Mutations in a nanobody against a Chloroflexota thioredoxin-like protein

The starting design was a nanobody modelled against a helix and a neighbouring strand of a thioredoxin-like fold domain-containing protein from a Chloroflexota bacterium. All structures and binding effects here were computed, not measured. Residues are numbered sequentially along each chain.

Target: MLLEIYVQDGCFGCERSFELAERAREAFPEMRVEIVDIRSEDGVYRSQVAATPTYILDGEIISLGNPSPSELEAMLAMRAIRETR

Starting design: QVQLVESGGGLVQAGGSLRLSCAASGRIDDENYFGWFRQAQGKEREFVATIDWSDGSSYYTNSVKGRFTISRDDATNTVYLQMNSLKPEDTAIYYCAAMEVDDYGDGTWGLPYFYWGQGTQVTVSS

Folding the sequences together gives this model.
């Protein structure tokens, strides 16, 4: 599983996004968690991301804005169940 | 839409066991996940466990693995949380939740949608 969290400088709520990234790493130690600056690469991520923060799990948007820590863990848990099938 | 009613909370001594129930009414789709969450006084709500309604596959947060078991009963549309070896740290309001994800059939996944119960108090005394 790969969780990408899209952020940018001056983004309201993006400091909490870093905290949520650390919680995700702790709950799912084998998952890759990447903080992605929305401006670091041309074009491709901009067409999928309209605002920051945005959470993308394995290429699919799972949250627009920060979820609660418990909702994030639940969404990752649901995906972990599907991957073991 | 789904309606959720929790029951089975109460006061129990440390080391004891308790079984929570969550009666679901309304439509239950193949893509539904159900879960248990809890919130202790002064803390943020935390995830406890989830179950895939379709086949009973489950996932647990680390702090409850080996002590708690989530299950479901198709005949009664009920989700259970069996809590064993209870600790004072398990004291919280426990919430049942239904979590819907639109599955478009090609591996794409819509934004999750959550329905919440009203909660049931569990108090574990030392």
């Amino acid at each position: 599983m790969l969780l990408e969290i899209y952020v940018q400088d001056g983004c309201f709520g993006c400091e909490r996004s870093f905290e949520l990234a650390e919680r995700a790493r702790e709950a799912f130690p084998e998952m890759r968690v990447e903080i992605v600056d929305i401006r670091s690469e041309d074009g491709v991520y901009r067409s999928q991301v309209a605002a920051t923060p945005t959470y993308i799990l394995d290429g699919e948007i799972i949250s627009l804005g920060n979820p609660s820590p418990s909702e994030l863990e639940a969404m990752l848990a649901m995906r972990a169940i599907r991957e073991t099938r | 839409q789904v309606q959720l009613v929790e029951s089975g909370g109460g006061l129990v001594q440390a080391g004891g066991s308790l079984r929570l129930s969550c009666a679901a009414s309304g439509r239950i789709d193949d893509e539904n996940y159900f879960g248990w969450f809890r919130q202790a006084q002064g803390k943020e709500r935390e995830f406890v466990a989830t179950i895939d309604w379709s086949d009973g596959s489950s996932y647990y947060t680390n702090s409850v693995k080996g002590r708690f078991t989530i299950s479901r009963d198709d005949a009664t549309n009920t989700v259970y949380l069996q809590m064993n070896s209870l600790k004072p740290e398990d004291t919280a309001i426990y919430y049942c939740a239904a979590m819907e994800v639109d599955d478009y059939g090609d591996g794409t996944w819509g934004l999750p949608y959550f329905y919440w119960g009203q909660g049931t108090q569990v108090t574990v005394s030392s």

The target's helix from Pro69 to Arg82 lay against the binder's framework (Phe37, Phe47), CDR1 (Tyr33), CDR2 (Thr50, Tyr59) and CDR3 (Met99, Pro112, Phe114). CDR3 also reached the target strand at Glu60 to Ile62. The binder's Asp52 and Asp55 formed salt bridges with Arg85, its Glu44 paired with Arg23, and its Thr61 hydrogen-bonded to Glu73.

Each trial mutated the best design so far, called the reference. Mutated positions are the binder's, and their contact partners are the target's.

The first trial combined T108R and G110R in CDR3. Thr108 had a backbone hydrogen bond to Glu60, and Gly110 had no steady contact. Predicted affinity increased, and this design became the reference. The arginines only grazed Glu60 and Ile61, while the binder's Leu111 gained Ser63 and its Trp109 lost Arg82. Positive charge near Glu60 may have helped, but the contacts explained little.

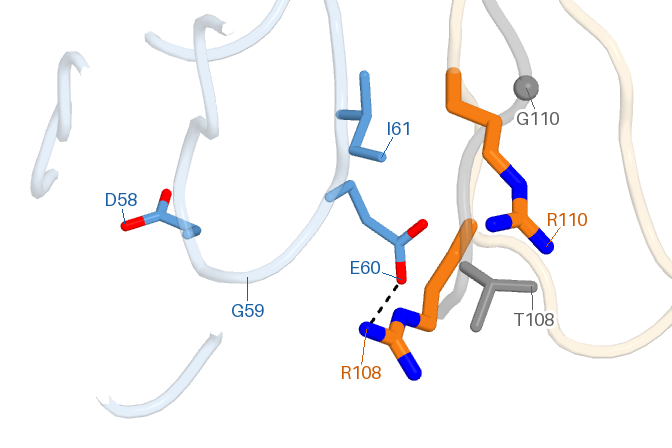
T108R and G110R near target residues Asp58 to Ile61, with old side chains gray, new ones orange and target residues blue. Dashes in these pictures mark polar contacts in a single prediction; the text follows the consensus of the predictions, so the two can differ.

S58N and F114G changed a CDR2 serine that brushed Ile81 and a CDR3 ring that packed on Glu71, Ala74 and Met75. The computed consequence was weakened binding. Asn58 still brushed Ile81, but Gly114 made no steady contact and the binder's Leu111 left Ile62 and Ser63. Removing the ring probably uncovered part of the helix.

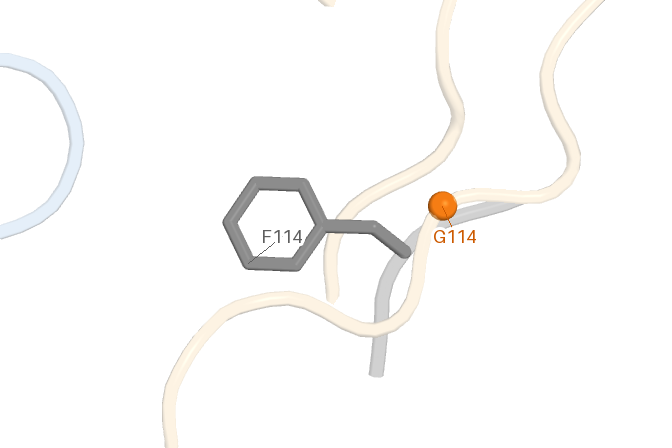
F114G, with the old binder laid onto the new pose and no target residue close enough to draw.

S57A and L111S replaced Ser57, a CDR2 residue barely reaching Ile81 and Arg85, and Leu111, which lay along Ile61 to Leu64. In the model, the change seemed to do nothing. Ala57 remained peripheral and Ser111 kept only Ile62, suggesting that much of the leucine's packing was dispensable.

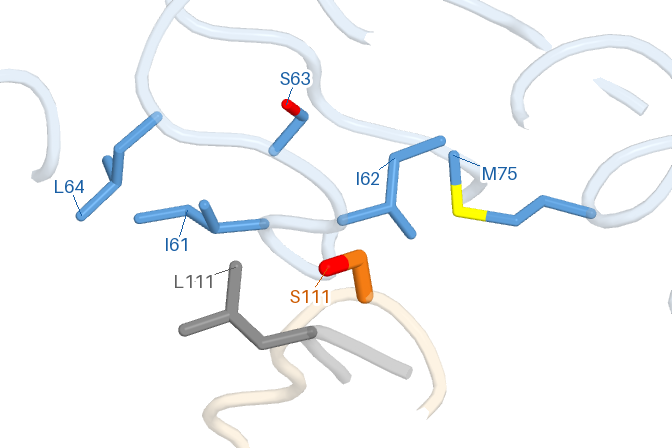
L111S beside target residues Ile61 to Leu64 and Met75.

S57I and R110N were tried where the old residues only skimmed the target, Ser57 at Ile81 and Arg85, and Arg110 at Ile61. Binding held steady, per model. Ile57 packed on Ile81, and Asn110 hydrogen-bonded to Glu60 and paired backbones with Ile61. The binder's Asp52 lost its packing on Arg85, so gains and losses may have cancelled.

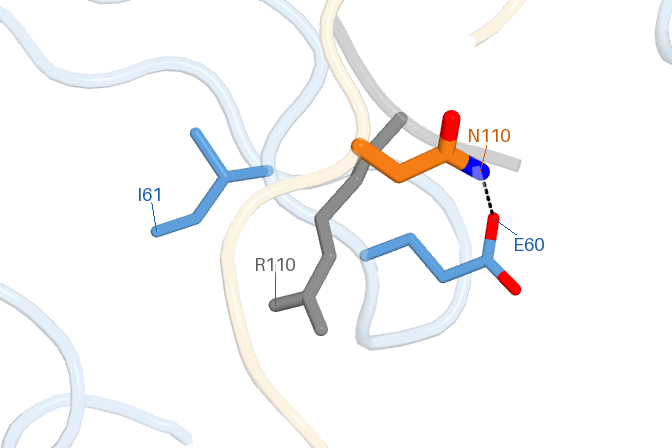
R110N beside target residues Glu60 and Ile61.

D102Y and W109Y altered CDR3 at Asp102, which had no steady contact, and Trp109, which by then barely met Glu60. Predicted affinity rose, and both mutations were carried forward. Tyr102 made no steady contact either, but Tyr109 packed on Ile61. The binder's Arg108 and Arg110 now both formed backbone hydrogen bonds with Ile61, although Leu111 lost Ser63 and Leu64. The smaller ring may have let the loop settle along the strand, though neither mutation was tested alone.

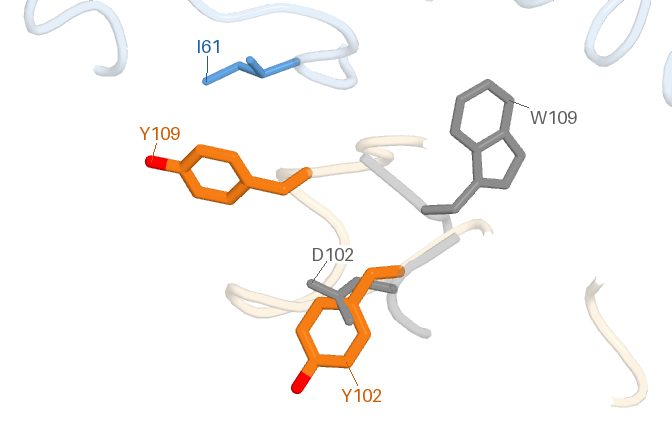
W109Y and D102Y with target Ile61, the old binder laid onto the new pose.

D55Y and R108L replaced Asp55, salt-bridged to Arg85, and Arg108, backbone-bonded to Ile61. The expected consequence was preserved binding. Tyr55 packed on Arg85, perhaps making up for the lost charge pair. Leu108 packed on Gln48 and kept the backbone bond, which evidently did not require arginine.

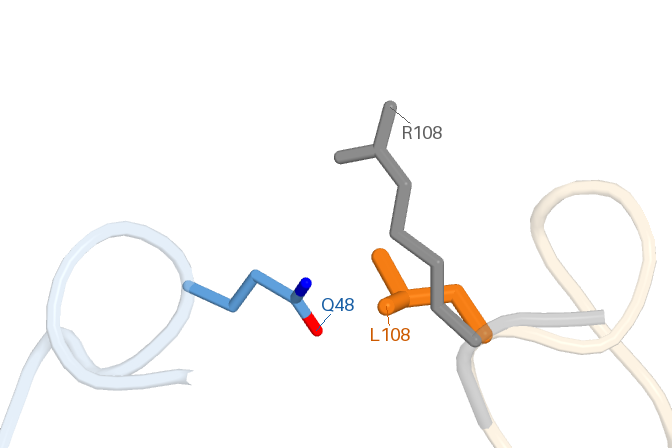
R108L beside target Gln48.

D52E, S57T and R108P came together. Asp52 had packed and paired with Arg85, Ser57 had grazed Ile81 and Arg85, and Arg108 had bonded to the Ile61 backbone. The change seemed to hurt predicted binding. Glu52 kept the salt bridge without the packing, Thr57 packed on Ile81, and Pro108 met Gln48 while retaining the backbone bond. A longer acid or a rigid proline might have fitted poorly, but the contacts showed no clear cause.

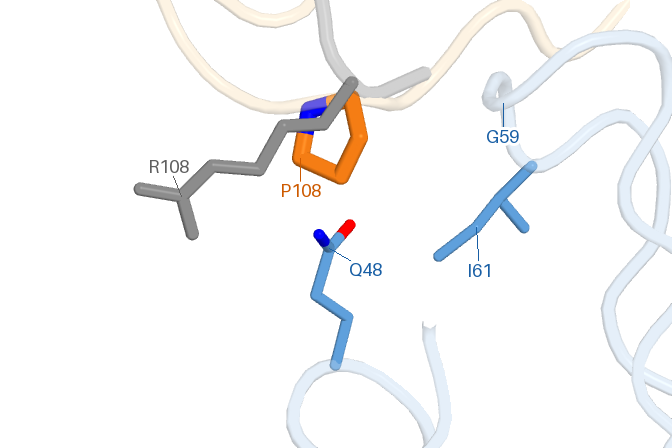
R108P near target residues Gln48, Gly59 and Ile61.

D55E, Y109H and R110F were tried next. Asp55 had paired with Arg85 and Tyr109 had packed on Ile61, while Arg110 had bonded to the Ile61 backbone and lain against Glu60 and the like-charged Arg82. Modelled binding dropped. Glu55 kept the salt bridge, His109 stayed on Ile61, and Phe110 kept Glu60 and the backbone bond. With so little lost, the cause was unclear, though phenylalanine offers Glu60 neither charge nor a side-chain hydrogen bond.

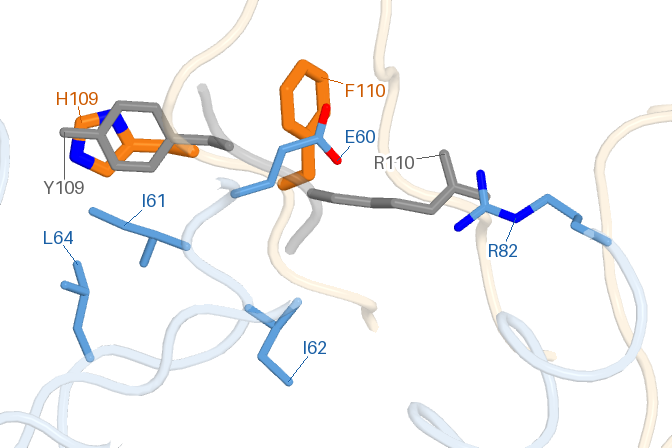
R110F and Y109H among target residues Glu60, Ile61, Ile62, Leu64 and Arg82.

S57I and L111N changed Ser57, at the fringe of Ile81 and Arg85, and Leu111, which rested on Ile61 and Ile62. Affinity was predicted to decrease. Ile57 packed on both its neighbours and the binder's Arg110 gained a salt bridge to Glu60, but Asn111 held only Ile62. Asparagine may have suited this spot poorly, yet polarity alone was no explanation, since serine had been tolerated.

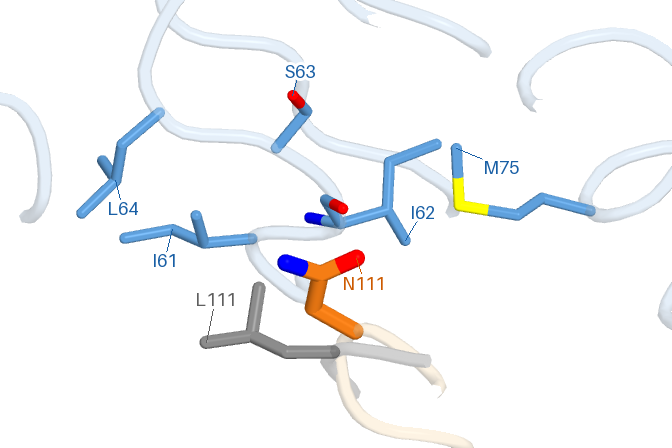
L111N beside target residues Ile61 to Leu64 and Met75.

Y33W, S57W and F114H involved Tyr33, packed on Met78 and Ile81, the peripheral Ser57, and Phe114, packed on Glu71 and Ala74. The computed consequence was greatly weakened binding. The model could not place the binder reliably, so no new contacts could be read. Crowding by the tryptophans and a more polar ring at 114 were both plausible causes.

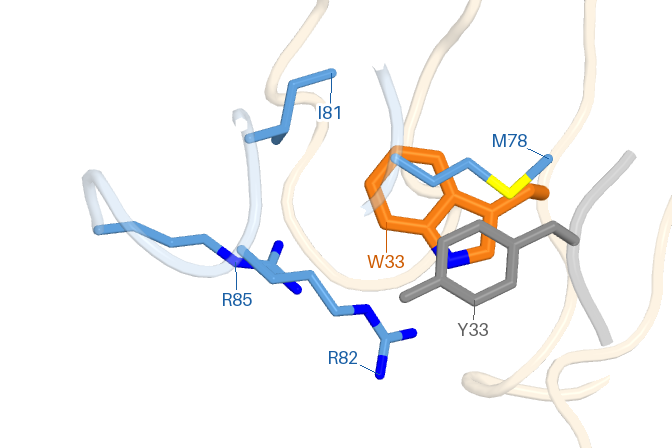
Y33W with target residues Met78, Ile81, Arg82 and Arg85.

Y59D, Y109L and L111I replaced Tyr59, which covered Phe28, Ala77, Ala80 and Ile81, along with Tyr109 on Ile61 and Leu111 on Ile61 and Ile62. In the prediction, the change seemed to hurt. Asp59 reached only Ala77 and Ile81, Leu109 made just glancing contacts, and Ile111 turned to Glu71 and Met75. The binder's Thr61 also lost its bond to Glu73. A short acid was probably a poor cover for the hydrophobic patch, though the strand lost packing too.

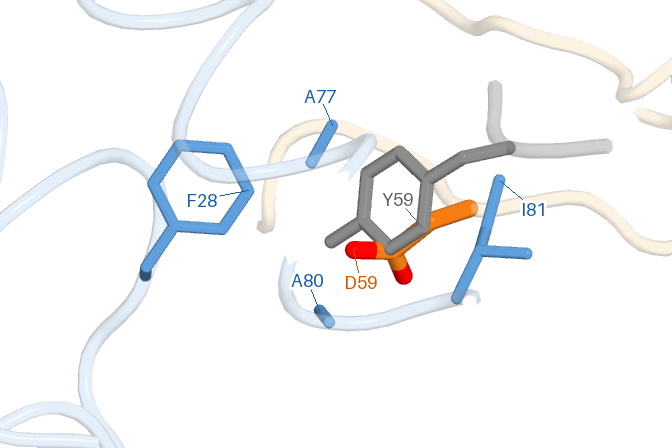
Y59D facing target residues Phe28, Ala77, Ala80 and Ile81.

S57G, M99I and G107T were tried together. Ser57 had brushed Ile81 and Arg85, Met99 had packed on Met78, and Gly107 had brushed Glu60. Binding rose, per model, making this the reference. Gly57 and Thr107 stayed marginal, Ile99 still packed on Met78, and the binder's Pro112 lost Met78. The contacts did not explain the gain, though the branched residues may have stiffened CDR3.

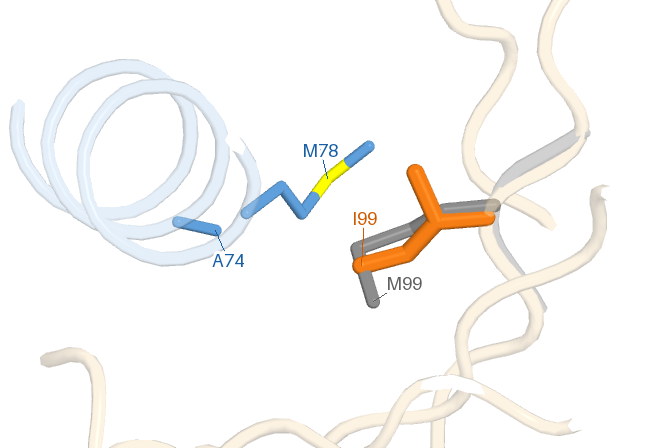
M99I beside target residues Ala74 and Met78.

R108N and L111K changed Arg108, now packed on Gln48 as well as backbone-bonded to Ile61, and Leu111, which lay on Ile61 to Ser63. Predicted affinity was maintained. Asn108 kept its backbone bond and added hydrogen bonds to Gln48 and the Gly59 backbone. Lys111 packed on Ile62 and paired backbones with Ile61. This stretch appeared to accept varied side chains while its backbone stayed on the strand.

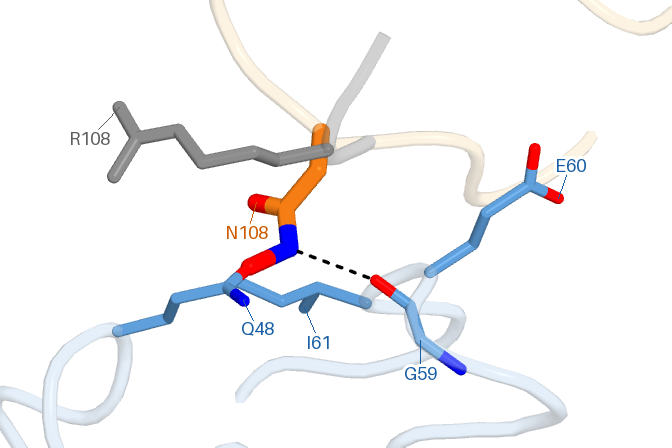
R108N near target residues Gln48, Gly59, Glu60 and Ile61.

D55S and Y59T replaced Asp55, paired with Arg85, and Tyr59, spread over Phe28, Ala77, Ala80 and Ile81. The predicted consequence was weakened binding. Ser55 made no steady contact, and the binder's Asp52 also lost its salt bridge to Arg85. Thr59, like aspartate earlier, missed Phe28 and Ala80. Either loss could have accounted for the decline.

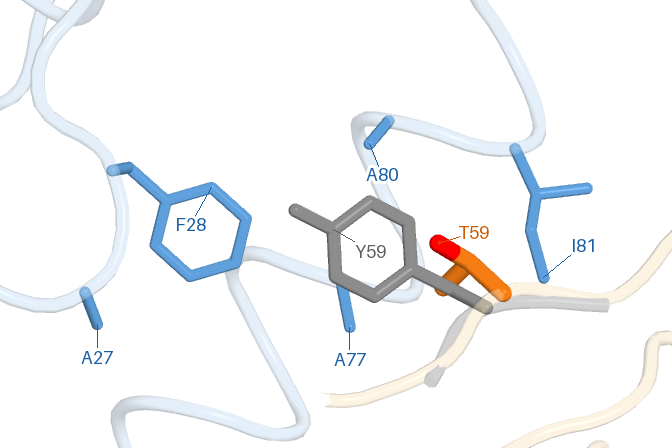
Y59T facing target residues Ala27, Phe28, Ala77, Ala80 and Ile81.

L111N and F114P changed Leu111, on Ile61 to Ser63, and Phe114, on Glu71 and Ala74. The change seemed to hurt modelled binding badly. Neither new residue kept a steady contact, and the pose shifted. The binder's Tyr113 moved onto Glu71 and Ala74, and its Glu44 lost the salt bridge to Arg23. CDR3 had probably lost its seating between strand and helix.

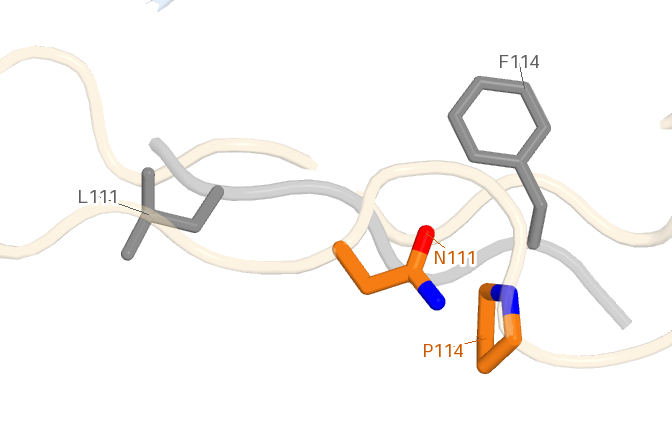
L111N and F114P, with the old binder laid onto the new pose and no target residue close enough to draw.

Y33V and R108Q were tried on Tyr33, which covered Met78 and Ile81, and Arg108, which met Gln48 and the Ile61 backbone. Binding dropped sharply, per model. Val33 reached only Met78, and Gln108 kept the backbone bond but lost Gln48. Since position 108 had tolerated leucine and asparagine, losing the tyrosine was the likelier cause.

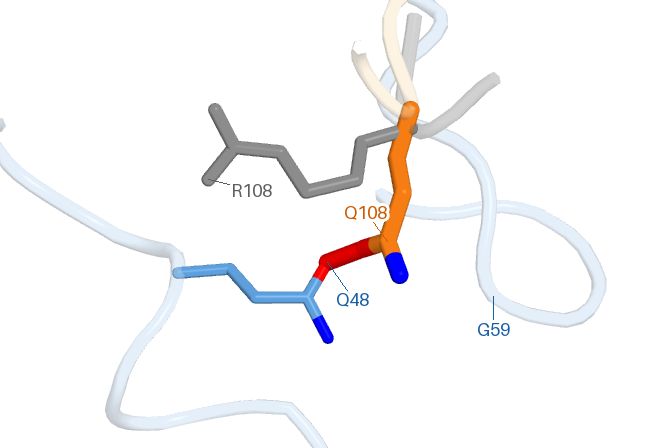
R108Q near target residues Gln48 and Gly59.

The best design carried S57G, M99I, D102Y, G107T, T108R, W109Y and G110R. It was predicted to bind far better than the start, with a confidently modelled interface in which the binder's Arg110 formed a salt bridge to Glu60.

Final design: QVQLVESGGGLVQAGGSLRLSCAASGRIDDENYFGWFRQAQGKEREFVATIDWSDGGSYYTNSVKGRFTISRDDATNTVYLQMNSLKPEDTAIYYCAAIEVYDYGDTRYRLPYFYWGQGTQVTVSS

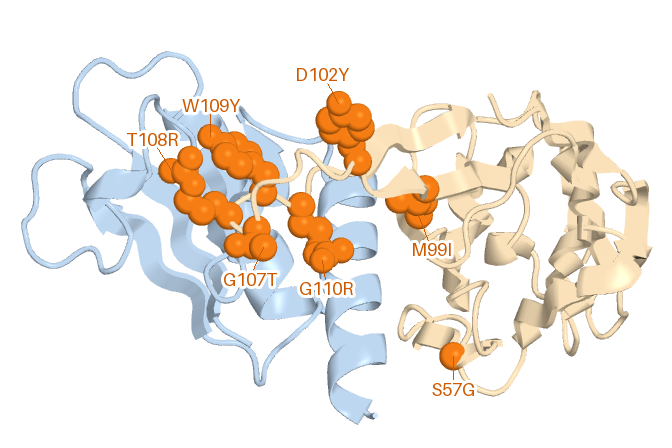
The final complex, with the target pale blue, the binder pale orange and side chains that differ from the start as orange spheres.

The predictions favored aromatic cover for the target's helix, with the binder's Tyr33 on Met78 and Ile81, Tyr59 on the patch from Phe28 to Ile81, and Phe114 on Glu71 and Ala74. Every trial that replaced one of these fared worse, although always alongside other mutations. A hydrophobic residue at binder position 99 met Met78, while the framework's Phe37 and Phe47 also covered the helix but were never varied.

Along the target's strand, the predictions favored backbone pairing of binder residues 108 and 110 with Ile61, with Tyr109 packed on that residue and Arg110 beside Glu60. Positions 108 and 111 accepted several side chains, but designs with proline or glutamine at 108, or asparagine or isoleucine at 111, did worse. The target's Arg85 was served by the binder's Asp52 and Asp55, with tyrosine tolerated at 55, and added bulk at 57 brought no predicted benefit. The clearest things to avoid were shrinking the aromatic side chains on the helix and pulling CDR3 off the strand.